# A nanobody against a putative pterin-4-alpha-carbinolamine dehydratase

The starting design is a nanobody that sits across strands and neighbouring loops of a putative pterin-4-alpha-carbinolamine dehydratase from Gordonia. All structures and outcomes here are computed predictions, not laboratory measurements.

Target sequence: MTDYRPEPLTDSDADAQTSGAWTVDGGMLVATYKPGNMVRGLEMVTAVAAAAEEANHHPDVDLRYPTVTYRLMTHSEGQLTSYDVALAQRIDAIAAEMEIPAG

Starting nanobody: QVQLVESGGGLVQAGGSLRLSCAASRSIAGIYLLGWYRQAPGKQRELVADINKKGNLFYADSVKGRFTIARDNAKNTAYLQMNSLKPEDTAVYYCNAIKDWRGAKDLWGQGTQVTVSS

Numbering is sequential along each chain, with no antibody scheme. Of the binder's three binding loops, CDR1 rests Tyr32 and Leu33 against target Thr32. CDR2 spreads over target Asp15, the stretch from Thr18 to Asp25, Lys34 and the chain end at Gly103. CDR3 lays Trp101 against target Val30 and Arg71.

Each trial mutates the parent sequence, the best design so far, and all mutations are in the binder.

## Trial 1: Asn52 to Pro, Asn56 to Leu, Leu57 to Asn

What do these CDR2 mutations do?

They are predicted to be very harmful, leaving no reliable binding position. In the parent sequence, Asn52 hydrogen-bonds to the backbone of target Gly20 and Gly103, Asn56 bonds to that same Gly103, and Leu57 only grazes the target. Proline and leucine side chains cannot form such bonds, which may explain the loss.

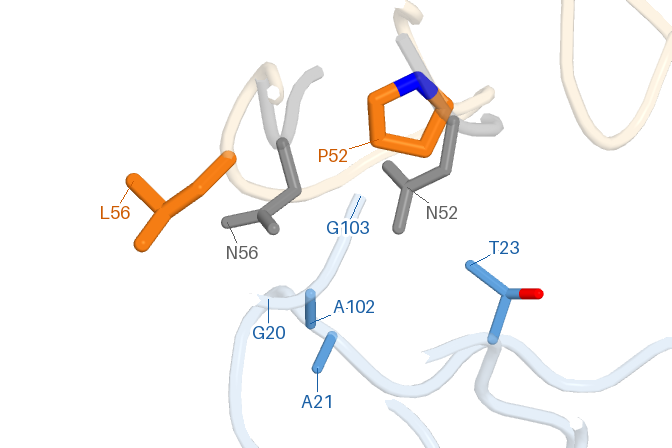
Asn52 to Pro and Asn56 to Leu are overlaid on the parent pose near target Gly20 and Gly103, with old side chains gray, new ones orange and target residues blue. Throughout, dashed lines are the polar contacts of just the one model drawn; the text follows the consensus of the predictions, so the two can differ.

## Trial 2: Tyr32 to Phe, Asp50 to Thr, Asn52 to Thr

How does phenylalanine in CDR1 fare with two threonines in CDR2?

The variant is a far poorer predicted binder, and its placement is uncertain. Phenylalanine lacks the hydroxyl of Tyr32, a residue that hydrogen-bonds to target Thr32. Threonine cannot replace Asp50's salt bridge to target Lys34, and may be too short for Asn52's bonds.

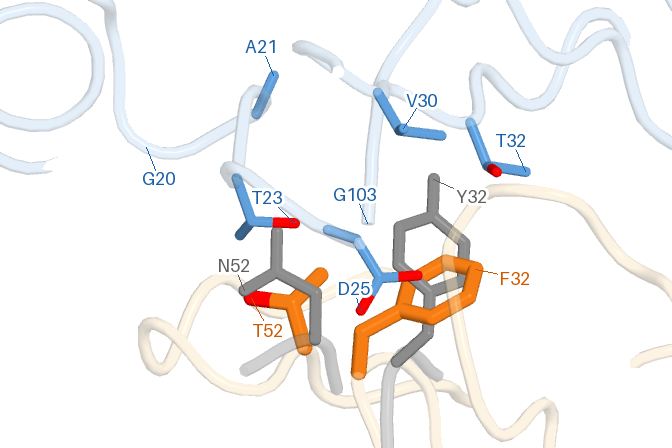
Tyr32 to Phe and Asn52 to Thr are overlaid on the parent pose near target Gly20, Val30 and Thr32.

## Trial 3: Leu33 to Met, Asp50 to Leu

What comes of methionine in CDR1 and leucine in CDR2?

The modelled interaction gets much weaker, with no dependable structure. Methionine could plausibly take over Leu33's contact with target Thr32. Leaving target Lys34 without its acidic partner, Asp50, seems the likelier cost, though neither mutation is tested alone.

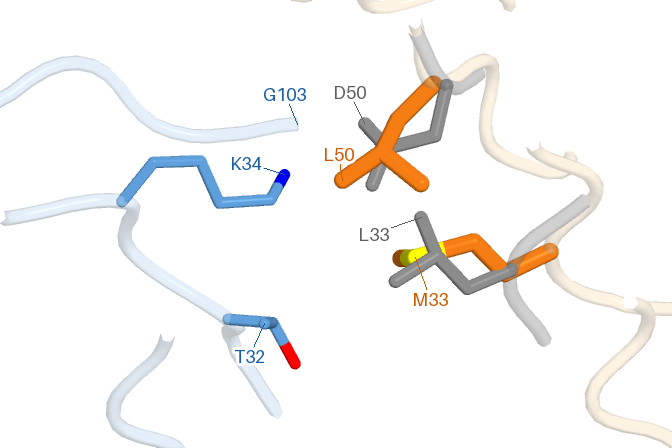
Leu33 to Met and Asp50 to Leu are overlaid on the parent pose beside target Thr32 and Lys34.

## Trial 4: Asn52 to Asp, Gly103 to Tyr

What if CDR2 gains an acid and CDR3 a ring?

The pair is predicted to destabilize the complex severely, leaving its arrangement unresolved. Aspartate resembles Asn52 in shape, but its side chain cannot donate hydrogen bonds to the target's backbone carbonyls. Binder Gly103 has no lasting target contact, although tyrosine there could reshape CDR3.

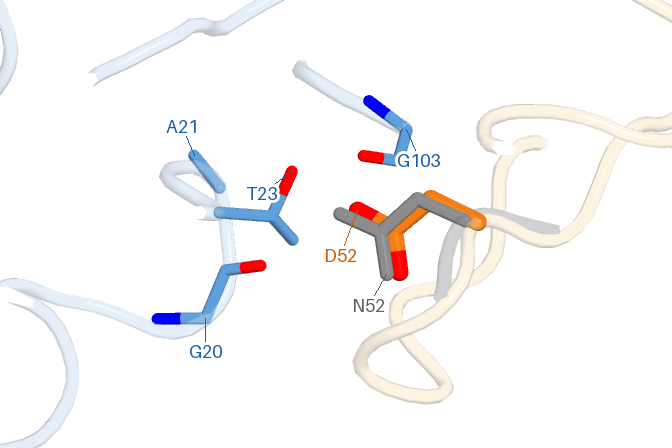
Asn52 to Asp is overlaid on the parent pose near target Gly20 and Gly103.

## Trial 5: Leu33 to Pro, Asn56 to Tyr

How do proline in CDR1 and tyrosine in CDR2 perform?

They underperform badly in silico, and no trustworthy pose emerges. Proline may distort the backbone where Leu33 meets target Thr32. Tyrosine may be too bulky for Asn56's place against target Gly20 and Gly103.

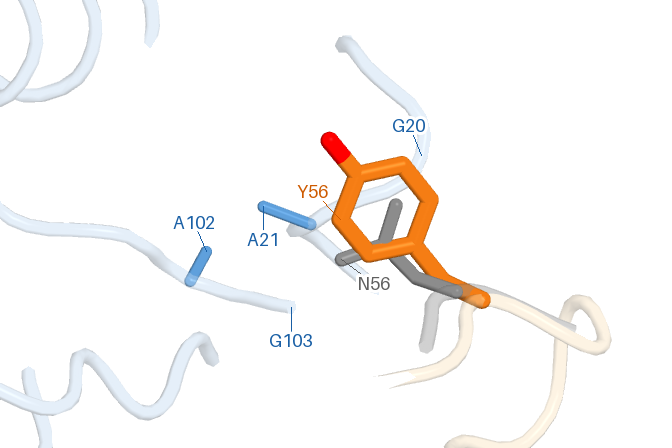
Asn56 to Tyr is shown with target Gly20, Ala21, Ala102 and Gly103.

## Trial 6: Lys54 to Tyr, Asn56 to Tyr, Trp101 to Phe

What follows from new rings in CDR2 and a smaller one in CDR3?

The combination is predicted to be very harmful, and the binder cannot be placed reliably. The original Lys54 forms a salt bridge with target Asp15 and hydrogen-bonds to the backbone of Asp15, Thr18, Ser19 and Trp22. Such a site suits an ammonium group, which tyrosine cannot imitate. The Asn56 amide and some bulk at position 101 also go, so the blame may be shared.

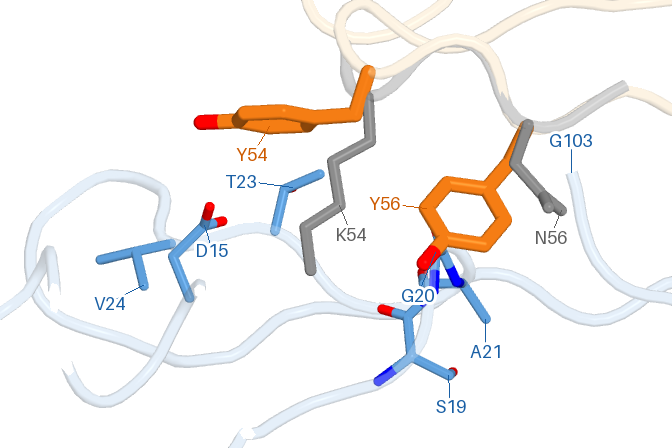
Lys54 to Tyr and Asn56 to Tyr are overlaid on the parent pose near target Asp15, Ser19 and Gly20.

## Trial 7: Asn52 to Ile, Phe58 to Gln

What happens when one CDR2 position turns nonpolar and another polar?

The result is a much poorer predicted binder with no settled pose. Isoleucine cannot make Asn52's side-chain hydrogen bonds. Glutamine probably covers target Lys34 and Pro101 less well than the flat ring of Phe58.

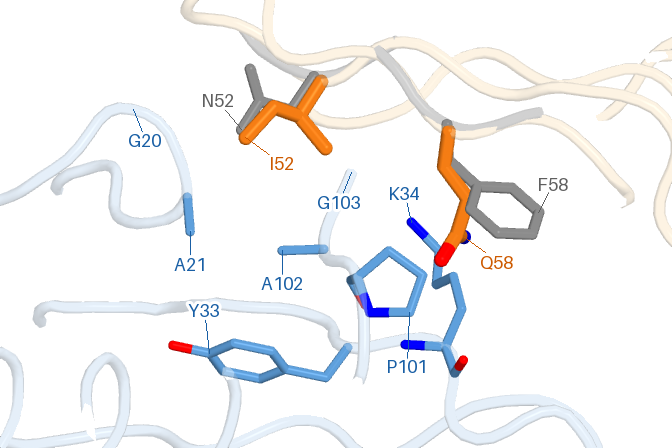
Asn52 to Ile and Phe58 to Gln are overlaid on the parent pose near target Gly20, Lys34 and Pro101.

## Trial 8: Asn52 to His, Asn56 to Gln

How do other polar residues compare with these CDR2 asparagines?

The modelled interaction gets far weaker, and the new contacts are uncertain. Both replacements can hydrogen-bond, but both are larger. This suggests that the target backbone at Gly20 and Gly103 demands a particular reach as well as polarity.

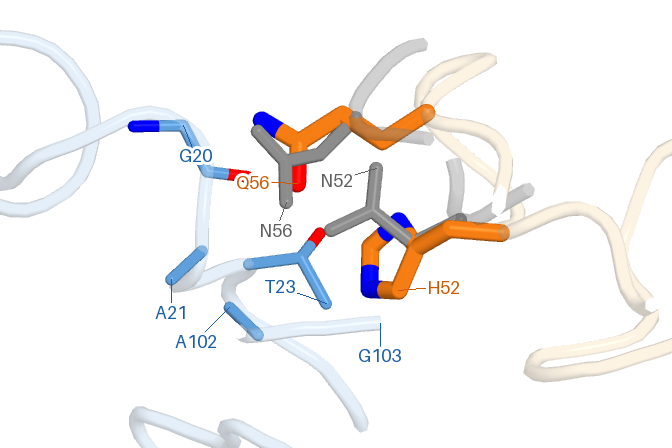
Asn52 to His and Asn56 to Gln are shown with target Gly20, Thr23 and Gly103.

## Trial 9: Tyr32 to Phe, Phe58 to Gln, Gly103 to Gln

What is the effect of one mutation in each binding loop?

Together they are predicted to destabilize the complex greatly, leaving no clear binding position. The binder gives up a hydroxyl beside target Thr32, a ring against target Lys34 and Pro101, and a flexible glycine in CDR3. Any of these could matter.

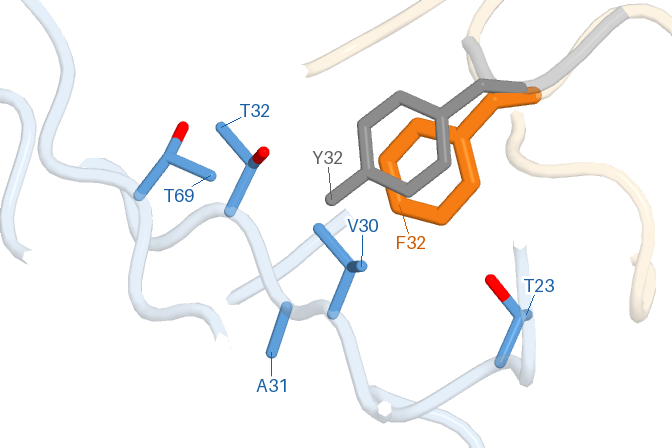
Tyr32 to Phe is overlaid on the parent pose beside target Val30, Ala31 and Thr32.

## Trial 10: Tyr32 to Phe, Asp100 to Arg

How does the same CDR1 mutation fare with arginine in CDR3?

This variant underperforms by a wide margin in silico. Phe32 lies against target Asp25, Val30, Ala31 and Thr32, but loses tyrosine's hydrogen bonds to Thr32. Arg100 bonds through its backbone to target Asp25, which Asp100 only brushes. The lost CDR1 bonds may outweigh that gain, though arginine could carry its own cost.

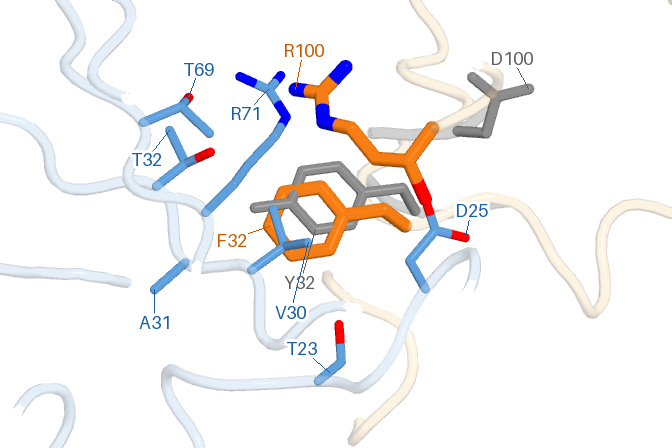
Tyr32 to Phe and Asp100 to Arg are shown with target Asp25, Val30 and Thr32.

## Trial 11: Lys54 to Ala, Asn56 to Leu

What do two nonpolar side chains do in CDR2?

They make a far poorer predicted binder whose pose is undetermined. Alanine cannot reach into Lys54's site by target Asp15, and leucine lacks Asn56's amide for bonding to target Gly103. Both losses plausibly loosen the loop's hold.

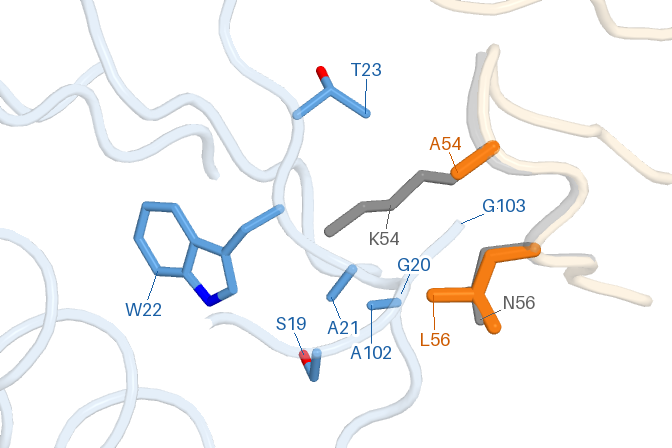
Lys54 to Ala and Asn56 to Leu are overlaid on the parent pose near target Ser19, Trp22 and Gly103.

## Trial 12: Tyr32 to His, Leu33 to Glu, Trp101 to Phe

What comes of a more polar CDR1 and a smaller ring in CDR3?

The set is predicted to be helpful, and all three mutations enter the parent sequence. His32 keeps the hydrogen bonds to target Thr32 and adds one to Thr23. Glu33 still touches target Thr32 and gains a salt bridge with Lys34. Phe101 merely grazes target Arg71, giving up tryptophan's contacts with Asp25 and Val30.

Elsewhere, binder Tyr37 meets target Pro66, while binder Asn52 touches target Thr23 and bonds to the Ala21 backbone. The added polar contacts may explain the gain, but no single mutation can be credited.

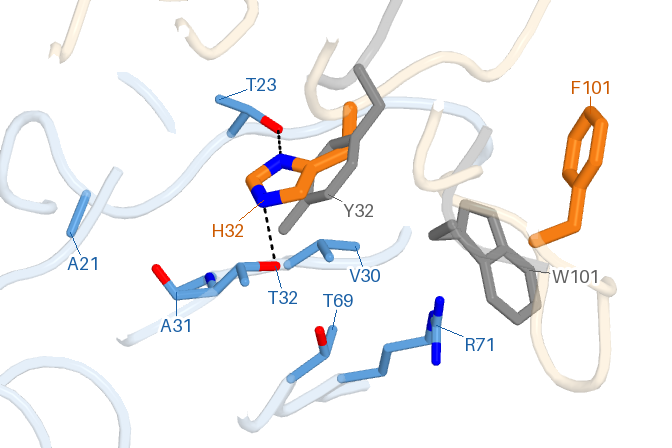
Tyr32 to His and Trp101 to Phe are shown with target Thr23, Thr32 and Arg71.

## Trial 13: Asn56 to Phe, Arg102 to Phe, Asp106 to Glu

How does the new parent sequence respond to two phenylalanines and a longer acid?

The modelled interaction gets much weaker. Phe56 touches more target residues but loses the hydrogen bond to target Gly103. In CDR3, Phe102 gives up arginine's salt bridge to target Asp60 and its contact with Met28. Binder His32, Asn52 and Lys54 also lose bonds to the target backbone. A new salt bridge from Glu106 to target Arg64 apparently cannot compensate.

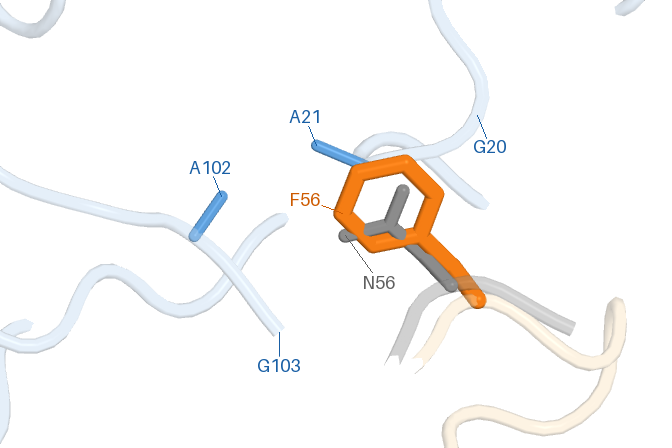
Asn56 to Phe is shown with target Gly20, Ala21, Ala102 and Gly103.

## Trial 14: Glu33 to Ser, Ile98 to Thr

What do small hydroxyl side chains bring to CDR1 and CDR3?

They are predicted to be very harmful. Ser33 makes no lasting contact, whereas glutamate reaches target Thr32 and Lys34. Thr98 loses isoleucine's contact with target Thr32 and only brushes Arg71. The smaller residues probably leave this strand poorly covered.

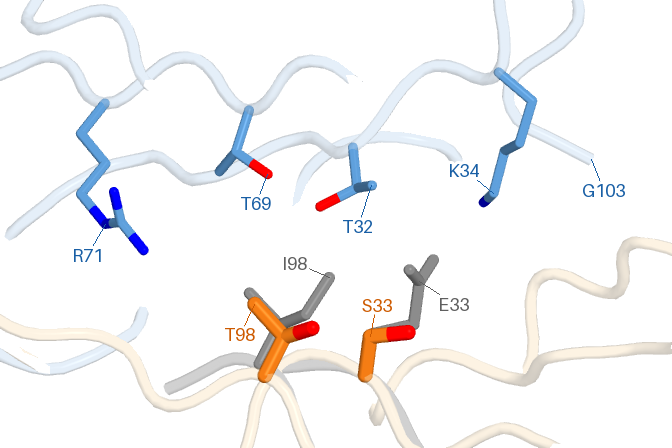
Glu33 to Ser and Ile98 to Thr are shown with target Thr32, Lys34 and Arg71.

## Trial 15: Gly30 to Tyr, Asp100 to Glu

What if CDR1 gains a ring and a CDR3 acid grows longer?

The variant underperforms in silico. Glu100 gains a salt bridge to target Arg71 and bonds through its backbone to Asp25, but leaves Val30. Target Asp25 loses its hydrogen bond from the binder's Gly30 backbone and its salt bridge with binder Lys53. Binder His32 and Asn52 lose bonds to the target backbone too, so the costs seem to exceed the gains.

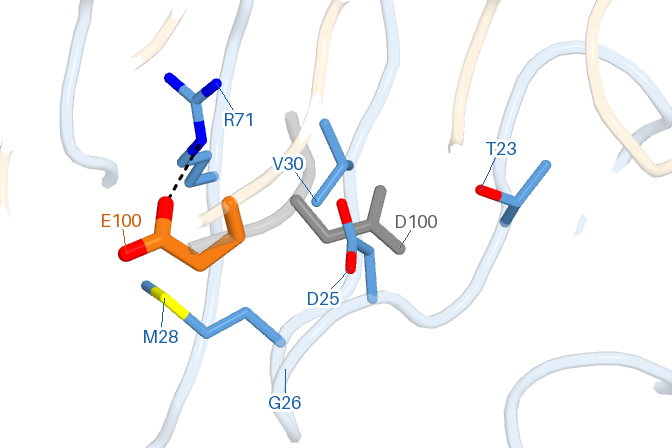
Asp100 to Glu is shown with target Asp25, Met28, Val30 and Arg71.

## Trial 16: His32 to Phe, Glu33 to Leu, Lys54 to Tyr

How do more hydrophobic residues in CDR1 and CDR2 perform?

They are predicted to destabilize the complex severely, leaving no credible pose. Phenylalanine cannot reproduce His32's bonds to target Thr23 and Thr32, leucine cannot form a salt bridge with target Lys34, and tyrosine offers target Asp15 no charge. Since the starting design accommodates Leu33, the other two mutations are the likelier causes.

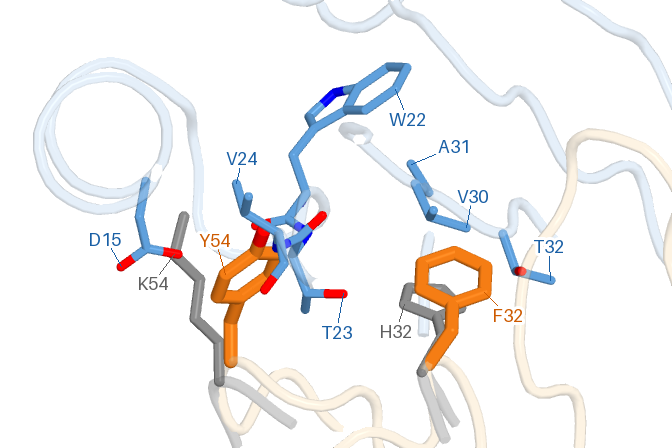
His32 to Phe and Lys54 to Tyr are overlaid on the parent pose near target Asp15, Thr23 and Thr32.

## Trial 17: Glu33 to Leu, Asp100 to Ile

What happens when acids in CDR1 and CDR3 become nonpolar?

The modelled interaction gets stronger, and both mutations are kept. Leu33 gives up the salt bridge to target Lys34 but touches target Thr32 and Gly103. Ile100 rests against target Asp25 and Val30 as aspartate does, without putting a negative charge beside Asp25, which probably relieves repulsion.

Binder Asn52 gains a bond to the target Gly103 backbone. Target Arg64 gains a hydrogen bond with the binder's Ala104 backbone and a salt bridge with binder Asp106, while the binder's Lys99 backbone loses its bond to target Arg71. The improvement belongs to the pair of mutations.

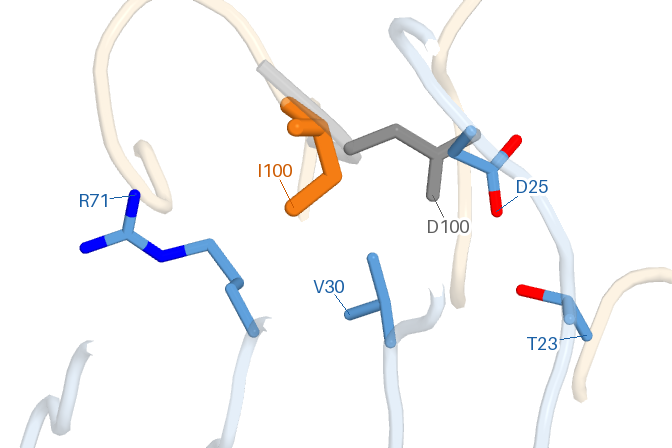
Asp100 to Ile is shown with target Thr23, Asp25, Val30 and Arg71.

## What this target wants from a binder

The best design comes from trial 17 and is a far better predicted binder than the start. It carries Tyr32 to His, Asp100 to Ile and Trp101 to Phe, with position 33 back to leucine.

Final sequence: QVQLVESGGGLVQAGGSLRLSCAASRSIAGIHLLGWYRQAPGKQRELVADINKKGNLFYADSVKGRFTIARDNAKNTAYLQMNSLKPEDTAVYYCNAIKIFRGAKDLWGQGTQVTVSS

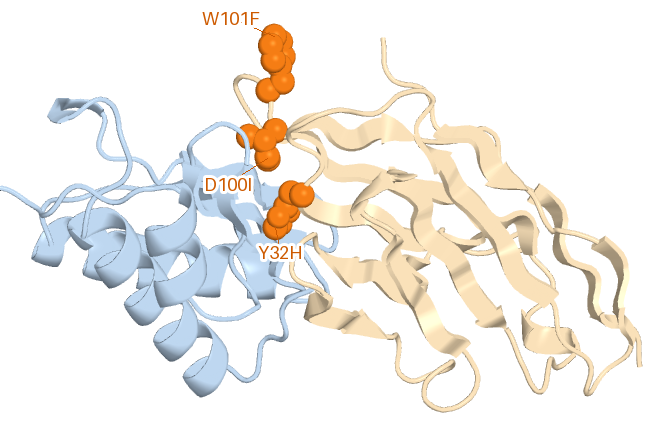
The final complex shows the target in pale blue and the binder in pale orange, with side chains that differ from the start as orange spheres.

The predictions favor keeping CDR2 intact. Binder Asn52 and Asn56 offer short amides to the target backbone around Gly20 and Gly103, and Lys54 places a positive charge between target Asp15 and nearby backbone groups. Binder Asp50 and Lys53 pair with target Lys34 and Asp25 respectively, while the Phe58 ring covers target Lys34 and Pro101.

Along the target's strands, they favor a hydrogen-bonding ring at binder position 32, side chains at 33 and 98 large enough to reach target Thr32, and a nonpolar residue at 100 beside target Asp25 and Val30. Binder Asp106 supplies an acid for target Arg64, and position 101 need not be tryptophan.

The predictions disfavor replacing Asn52, Lys54 or Asn56, removing the charge of Asp50, or putting phenylalanine at binder position 32. Because every trial combines mutations, these preferences for individual positions remain inferences.